# Shaping a nanobody against a HigA family antidote protein

Target, the HigA family addiction module antidote protein of Dyella telluris: MMLLSIHPQLRIDDDVPLRAPATVLQLDHMIPEALTVAQLARRSGIPAWHLHRLLTGQPLYAEEAFRLAAALHTSPLYWLMLQARHDLEKFRRESMPGGLGVHST

Starting nanobody (VHH): QVQLVESGGGLVQAGGSLRLSCAASGFISPLSYLAWYRQAPGKEREWVAAILIKNGITRYADSVKGRFTISRDNAKNTVYLQMNSLKPEDTAVYYCNVQVLVSKYGDEGYWGQGTQVTVSA

This is the structural model for those sequences.
């Protein structure tokens, strides 16, 4: 018998603070390894200018997900799901003005 | 030129407290984050704590959670590490590291010289 679970950062759950892909990239991967943008660019093959855009909030897609996964020893799905969760919350916030505003960074 | 100055290290007995400071100056571009790392003799450098400048979010290594607090004073471009309930295994040289937000030729984080913290039993 196998127990199936979803990585906590990939769950869409209103009770868990939303973490943008850029925040996860910095706090959970780059900073713990003392990894600079220049070093990540060399390791991943993503140009440094593109990494800076990702870190300021530009969406990431499949190519970036594969390159980050290889460089940081994650799955590509990990990055895509972080982005999808972020996009869903952004849509809720922007499409439901006067809604609840129950989310924070 | 950019400059990082760490201070506040010293000798303290186990259970005691120290407050480290990192003063950053000379940076033209906004900082992305400031982080503290430490290196004990004969060991690899390890991350201790970080603060993202944009939103103030903090993170701590498991070994220091609940005992250390990182904070900042934006008016003085200074970040602090309050270290409480110190243990002998906290003995290390503590380094401040910053990363700038804007890249012209690639990003090469900046390191201070380090400050020694020694915790006696």
């Amino acid at each position: 018998m196998m127990l199936l679970s979803i990585h906590p950062q990939l769950r869409i759950d209103d009770d868990v603070p939303l973490r943008a892909p850029a925040t996860v990239l910095q706090l959970d991967h780059m900073i713990p390894e003392a990894l600079t943008v220049a070093q990540l660019a060399r390791r991943s093959g993503i140009p440094a200018w593109h990494l800076h855009r990702l870190l300021t909030g530009q969406p990431l897609y499949a190519e970036e997900a594969f390159r980050l996964a290889a460089a940081l020893h994650t799955s590509p799905l990990y990055w895509l799901m972080l982005q999808a969760r972020h996009d869903l919350e952004k849509f809720r916030r922007e499409s439901m003005p006067g809604g609840l505003g129950v989310h924070s960074t | 030129q950019v400059q990082l100055v760490e201070s506040g290290g010293g000798l303290v007995q186990a259970g005691g407290s120290l407050r480290l400071s990192c003063a950053a100056s000379g940076f033209i571009s906004p900082l992305s984050y400031l982080a503290w790392y430490r290196q004990a003799p004969g060991k690899e450098r390890e991350w201790v704590a970080a603060i993202l400048i944009k939103n103030g979010i903090t993170r701590y290594a498991d070994s220091v959670k609940g005992r250390f607090t990182i904070s900042r004073d934006n008016a003085k471009n200074t970040v602090y590490l309050q270290m409480n309930s110190l243990k002998p295994e906290d003995t290390a040289v503590y380094y401040c590291n910053v990363q700038v937000l804007v890249s012209k030729y690639g990003d090469e984080g900046y390191w201070g010289q380090g400050t020694q913290v020694t915790v006696s039993a």

The site is mostly helical. The nanobody's CDR1 and CDR2 loops and its framework face the target from R19 to A34, while CDR3 reaches toward target V37 and H52. Numbering runs sequentially along each chain rather than following an antibody scheme.

Every structure and binding effect here is computed, not measured. Swaps are always in the binder, and each mutant is compared with the parent sequence, the best design so far.

## Around target I31

Q: What does Y33M+R59L do?

A: Predicted binding is sharply reduced. In the parent sequence, binder Y33 rests on target I31, while binder R59 lies against target L27 and forms a salt bridge with D28. Leucine removes a positive charge near target R19 but cannot keep that bridge. The mutant cannot be placed reliably, so the cause is uncertain.

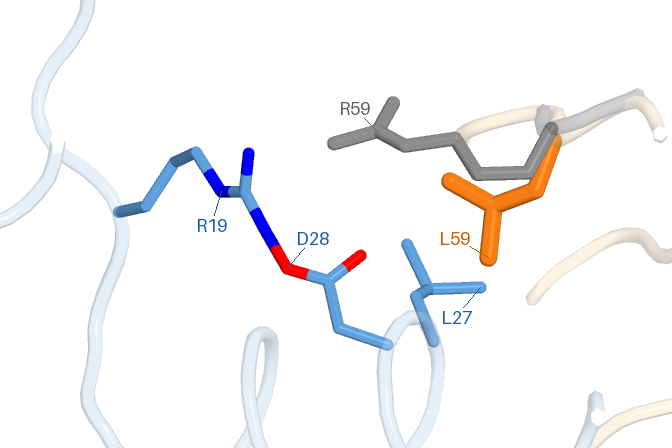
R59L overlaid on the parent's pose near target R19, L27 and D28, with the old side chain gray, the new one orange and target residues blue. Only one of the repeated predictions is pictured each time, with dashes for its possible hydrogen bonds; the discussion ignores those that don't recur across predictions.

Q: How does Y33S+A50K fare?

A: Predicted affinity falls steeply, and no dependable complex emerges. Both original residues touch target I31. Shrinking one and charging the other probably suits this hydrophobic spot poorly.

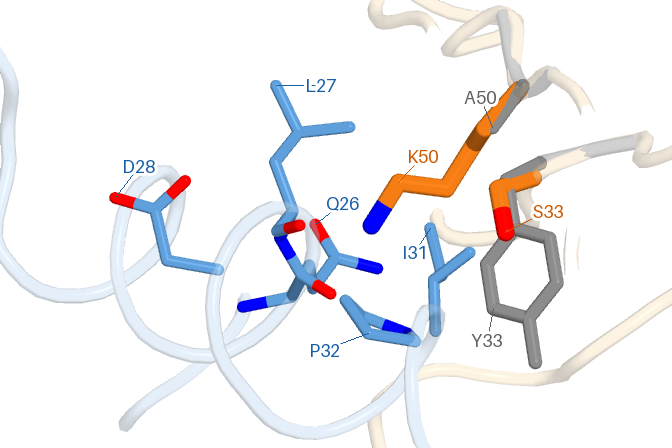
Y33S+A50K overlaid on the parent's pose near target Q26, L27, D28, I31 and P32.

Q: What about Y33F+L101S+S103T?

A: It is predicted to weaken binding. Binder F33 keeps target I31 and adds Q26, but binder S32 and L52 lose their contacts with that glutamine. In CDR3, S101 lacks the backbone hydrogen bond that L101 makes to target H52, and T103 loses the packing of S103 against it. Either region could be responsible.

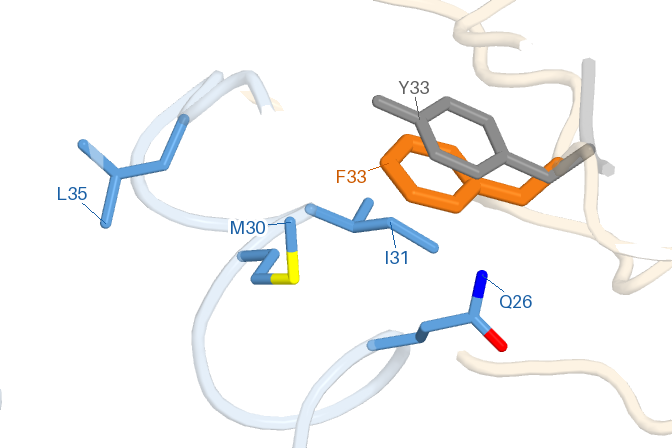
Y33F beside target Q26, M30, I31 and L35.

## CDR3 and target V37

Q: What follows from N55L+Q99F+L101Y?

A: Predicted binding is reduced. Binder position 55 still only grazes target T23, F99 gains packing on target V37, and Y101 trades a backbone hydrogen bond for packing on target H52 and T56. Binder S32 and W111 meanwhile lose target Q26 and A34, respectively. The added bulk apparently does not compensate.

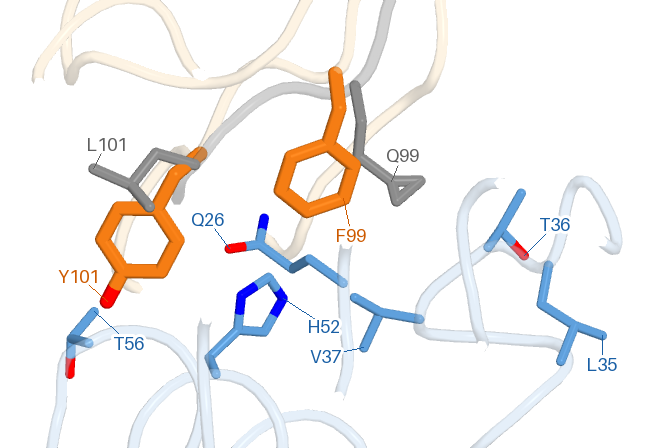
Q99F+L101Y with target T36, V37, H52 and T56.

Q: And Q99A+E108T?

A: Predicted affinity falls. Binder A99 loses glutamine's faint contact with target T36 and V37, while T108, like E108, only brushes that threonine. Binder W111 leaves target A34. These small changes do not clearly explain the result.

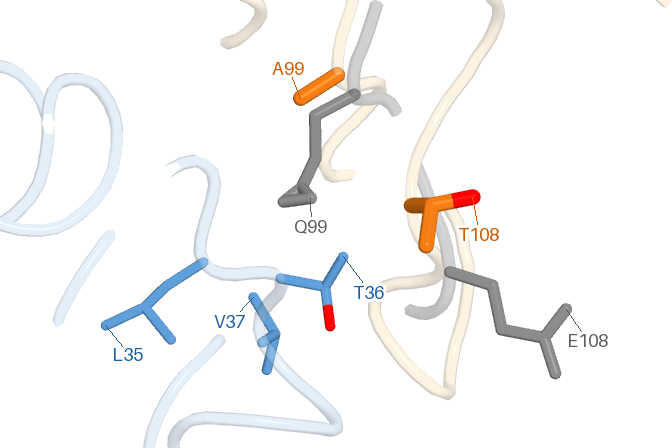
Q99A+E108T near target L35, T36 and V37.

## The CDR loops, from target R19 to H52

Q: What is the effect of L31I+I57D?

A: Predicted binding is improved, and this mutant becomes the parent sequence. Binder position 57 exchanges packing on target L27 for a salt bridge with target R19. Binder T58 gains a backbone hydrogen bond to that arginine, and binder L52 and R59 add packing on target T23 and D28, respectively, though binder W111 leaves target A34.

Binder position 31 makes no lasting contact either way. Placing an acid beside the arginine is thus the likelier cause, although the swaps are not tested separately.

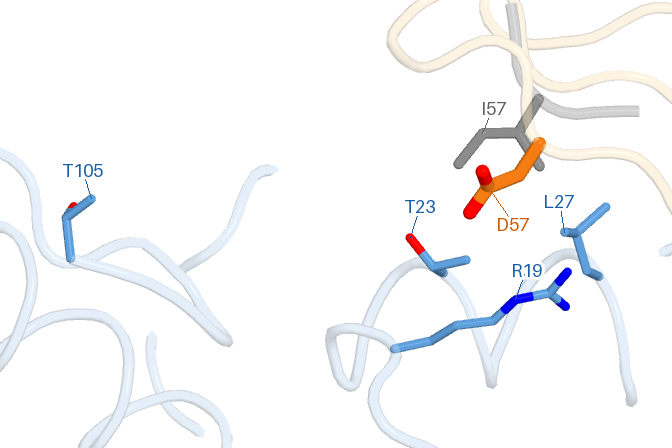
I57D with target R19, T23 and L27.

Q: How does L52F+D107E compare?

A: It is predicted to weaken binding greatly, leaving the binding position uncertain. In the parent sequence, binder L52 nestles against target T23, Q26 and L27. Binder D107 sits against target T36 and V37 and hydrogen bonds to the valine's backbone. Both replacements are larger, so either may overfill its place.

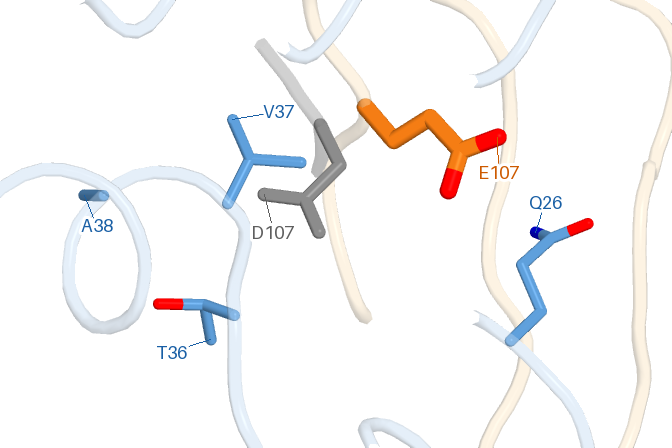
D107E overlaid on the parent's pose near target T36, V37 and A38.

Q: What does P30G+Q99N do?

A: Predicted affinity rises, and both swaps are carried forward. Neither position touches the target consistently before or after, so contacts do not explain the gain. An effect on loop shape is possible.

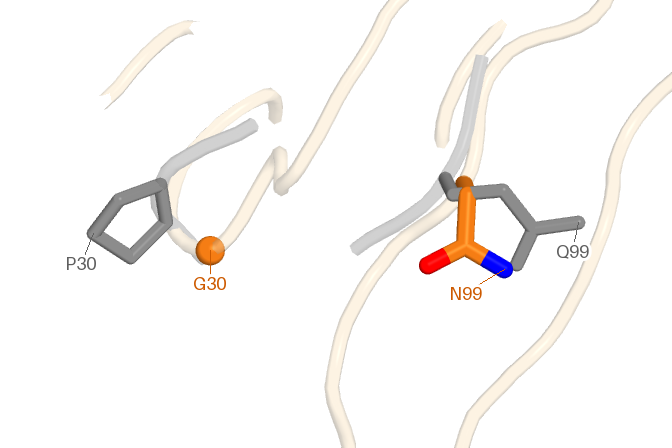
P30G+Q99N, with no target residue near enough to draw.

Q: What about G106S+G109N?

A: Predicted binding is essentially unchanged, and the parent sequence stays. Binder G106 skims target V37, A48 and H52, and serine still skims the valine and histidine. Binder N109 adds only a glancing touch on target T36, consistent with both positions lying at the rim.

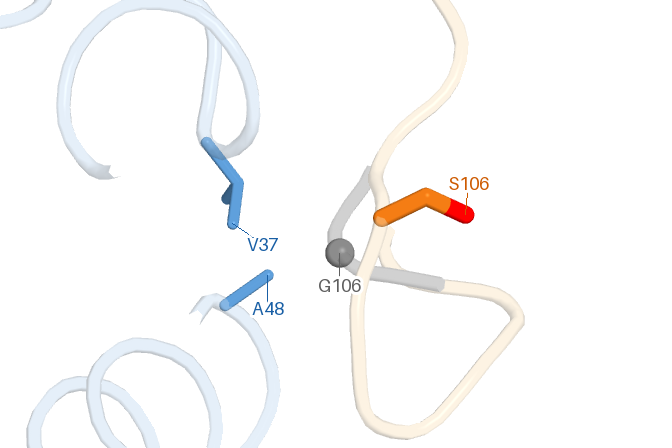
G106S near target V37 and A48.

Q: How does Y33W+D107N fare?

A: Predicted affinity falls. Binder W33 keeps target I31 and adds Q26, while binder N107 preserves aspartate's packing and its hydrogen bond to the target V37 backbone. The contacts offer no clear cause, though the larger ring or the lost charge may matter.

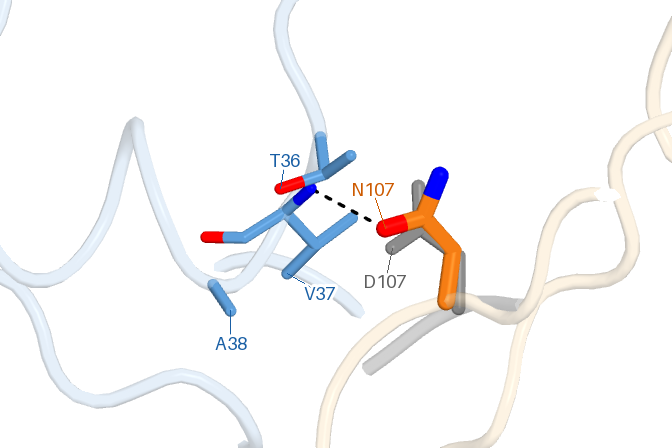
D107N beside target T36, V37 and A38.

## CDR2 and the helix carrying target L27

Q: What happens with A35F+A50W+N55T?

A: Predicted binding is greatly reduced, with no trustworthy placement of the nanobody. In the parent sequence, binder A50 touches target I31 and binder A35 grazes it, so large rings plausibly crowd the helix. The hydrogen bond from binder N55 to target T23 may also suffer.

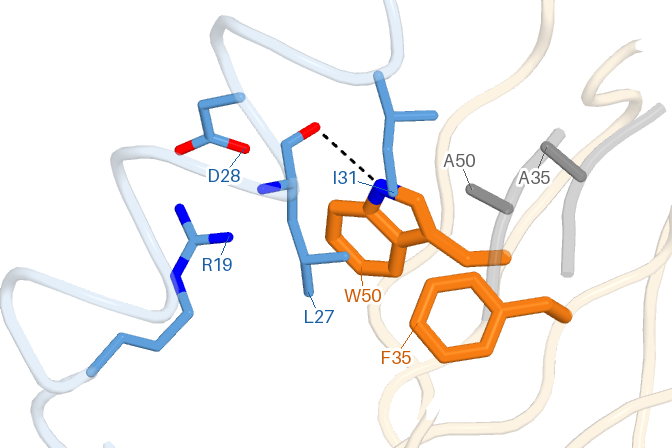
A35F+A50W with target R19, L27, D28 and I31.

Q: And with L52Q+D57S+T58V?

A: Predicted affinity falls sharply. Binder Q52 keeps target T23 and L27 and now hydrogen bonds to Q26, which binder Y33 also reaches. However, S57 and V58 give up the salt bridge and backbone hydrogen bond to target R19. Releasing that arginine with nothing in exchange may contribute.

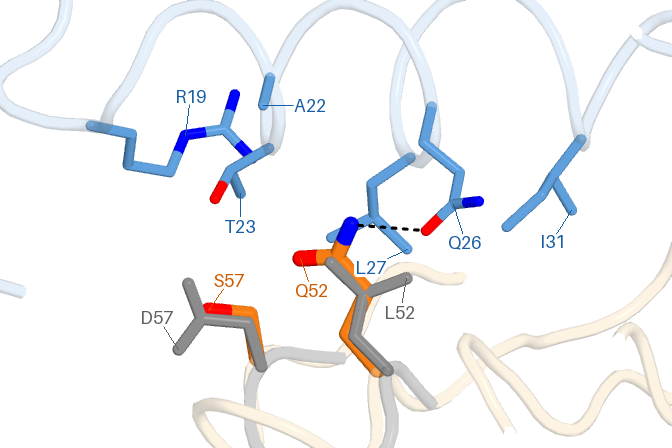
L52Q+D57S among target R19, T23, Q26 and L27.

## CDR3 beside target H52 and L55

Q: What does L101Y+S103T do?

A: It is predicted to weaken binding. Binder L101 now lies against target H52 and L55, whereas tyrosine keeps only the histidine. Binder T103 loses serine's contact with target H52. Farther away, binder D57 loses its salt bridge and D107 its packing on target T36, suggesting a shift across the interface.

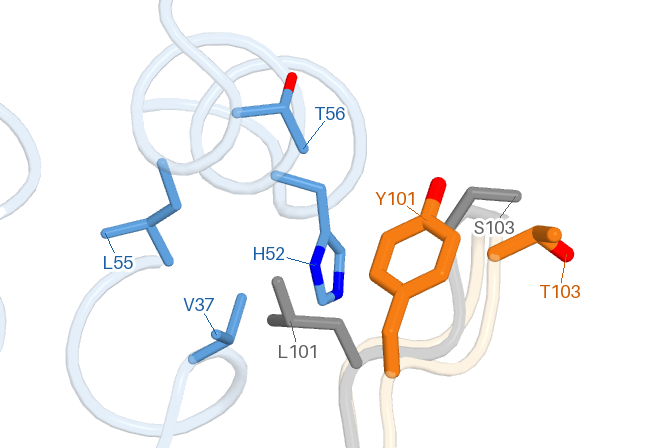
L101Y+S103T near target V37, H52, L55 and T56.

Q: How does L101K+G106S compare?

A: Predicted binding is strongly reduced. Binder K101 keeps target H52 but loses L55, and binder S106 remains marginal. The salt bridge to target R19 disappears, although binder Y105 gains target W49. Since G106S is tolerated alongside G109N, suspicion falls on lysine, a charged substitute in a leucine-to-leucine contact.

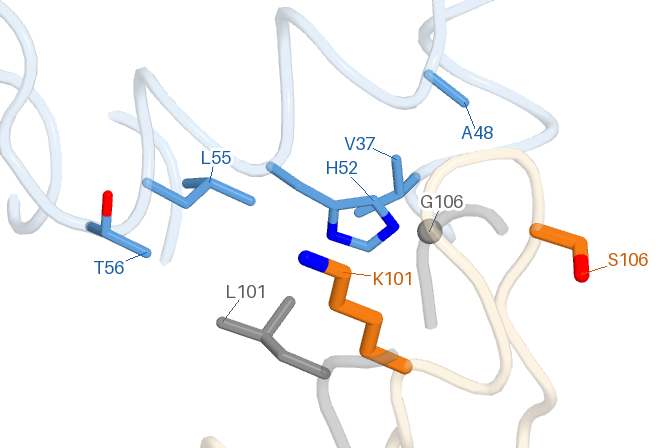
L101K+G106S near target V37, A48, H52 and L55.

## The flanks at target R19 and V37

Q: What follows from D57I+N99H+D107N?

A: Predicted affinity falls steeply. Binder I57 touches target R19 and L27 without a salt bridge, and neighboring binder N55, T58 and R59 each lose contact features: hydrogen bonds for the first two, packing on target D28 for the third. Binder position 99 stays out of contact. N107 disengages from target T36 and V37, where binder E108 takes over. With both flanks changed, no single swap can be blamed.

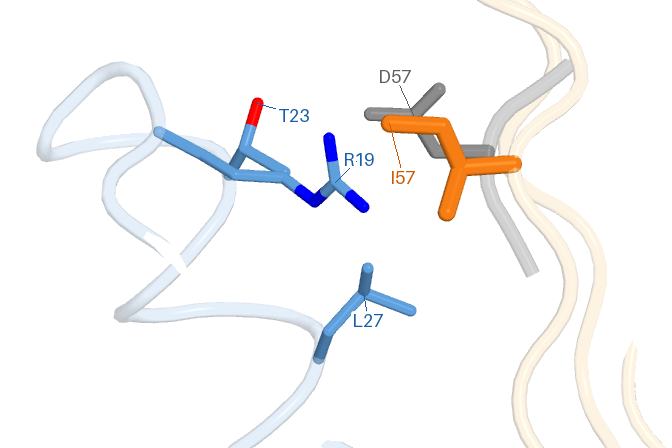
D57I beside target R19, T23 and L27.

Q: What about A50V+D107T?

A: It is predicted to weaken binding severely. Binder V50 still meets target I31, but binder L52 and N55 lose target T23, and the leucine also loses Q26. Binder T107 only grazes target V37, without aspartate's hydrogen bond. Crowding in CDR2 and a looser CDR3 are both plausible.

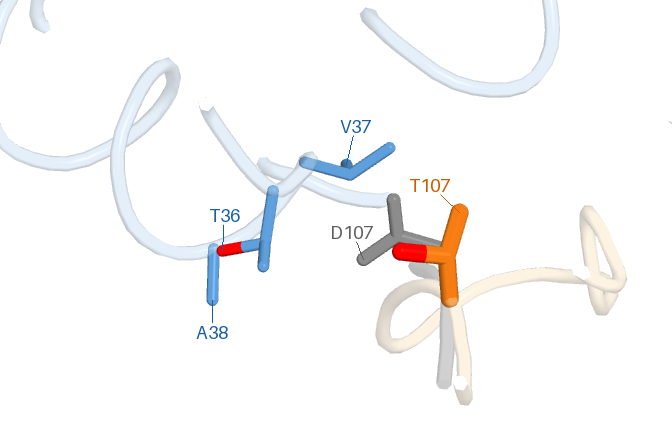
D107T near target T36, V37 and A38.

Q: How does L52I+S103N+G109N fare?

A: It is predicted to strengthen binding and becomes the parent sequence. Binder I52 keeps target L27 while giving up T23 and Q26. Binder N103 replaces packing on target H52 with a backbone hydrogen bond, N109 brushes target T36, and binder D57 adds packing on target R19. The new hydrogen bond may help, but no swap is isolated.

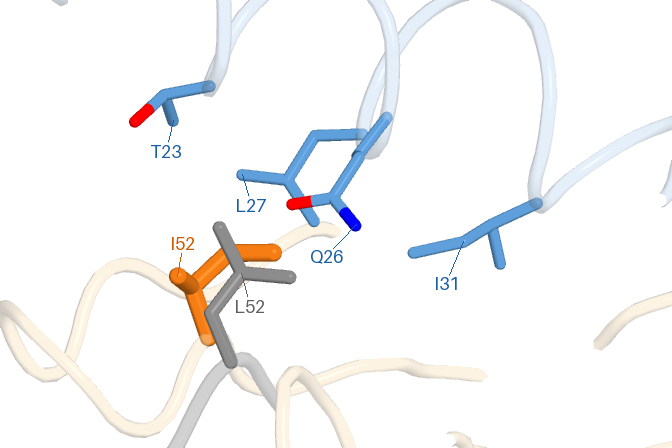
L52I with target T23, Q26, L27 and I31.

Q: What is the effect of D57L+T58R?

A: Predicted binding is about the same, so neither swap is kept. Binder L57 still rests on target R19 but loses the salt bridge and target T23. Binder R58 lacks threonine's backbone hydrogen bond and merely skims target L27. The charge pair therefore seems dispensable in this combination, perhaps because hydrophobic packing compensates.

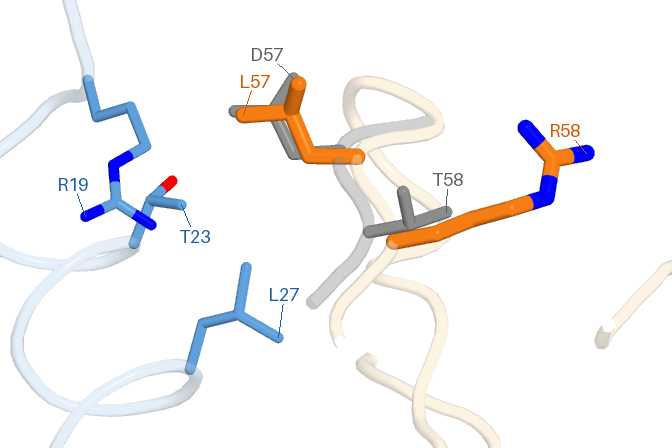
D57L+T58R near target R19, T23 and L27.

Q: What happens with D107T+N109P?

A: Predicted binding is sharply reduced. Binder P109 meets target T36 more closely than asparagine does, but binder T107 loses both the packing on target T36 and V37 and the hydrogen bond there. That loss, or proline's constraint on the loop, could explain the drop.

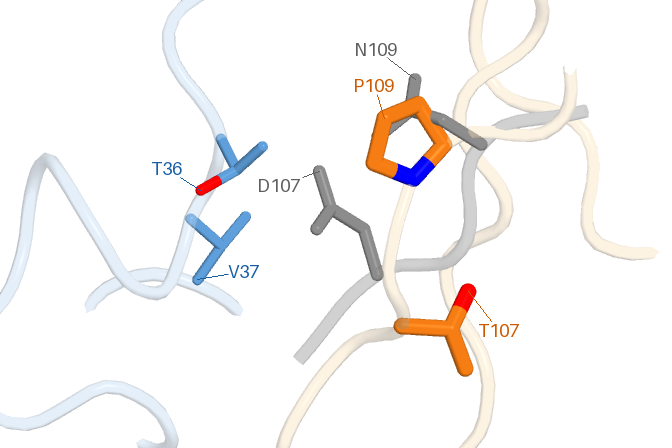
D107T+N109P beside target T36 and V37.

## The whole interface

The best design carries P30G+L31I+L52I+I57D+Q99N+S103N+G109N. Its predicted binding is greatly improved over the start, and its interface is modelled with confidence.

Final sequence: QVQLVESGGGLVQAGGSLRLSCAASGFISGISYLAWYRQAPGKEREWVAAIIIKNGDTRYADSVKGRFTISRDNAKNTVYLQMNSLKPEDTAVYYCNVNVLVNKYGDENYWGQGTQVTVSA

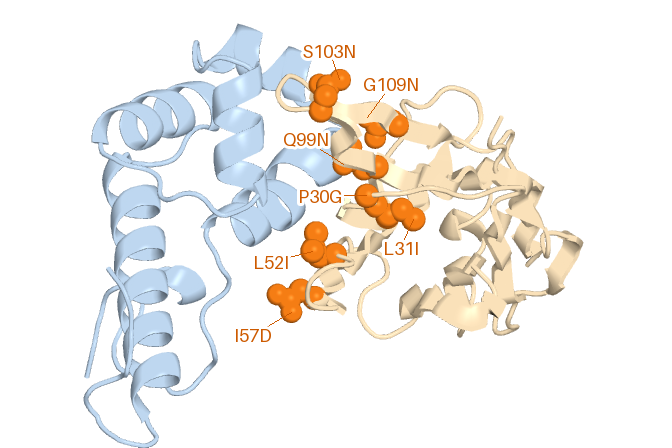
The final complex, with the target pale blue, the binder pale orange and side chains that differ from the start as orange spheres.

The predictions favor a hydrophobic cradle for target I31, built from binder Y33, W47 and a small A50, with binder Y37 hydrogen bonding to the target backbone. Along that helix, polar binder S32 and N55 hydrogen bond to target Q26 and T23, aliphatic binder I52 covers target L27, and positive binder R59 pairs with target D28. Target R19 is well served by aspartate at binder position 57, although leucine combined with R58 does about as well.

In CDR3, the predictions favor hydrophobic L101 against target L55, N103 with its backbone bonded to target H52, aromatic Y105 on target W49, and short, acidic D107 at the backbone of target V37. They argue against bulk at binder position 50 and against replacing binder Y33, L101 or D107, though these warnings all come from mutants with several swaps.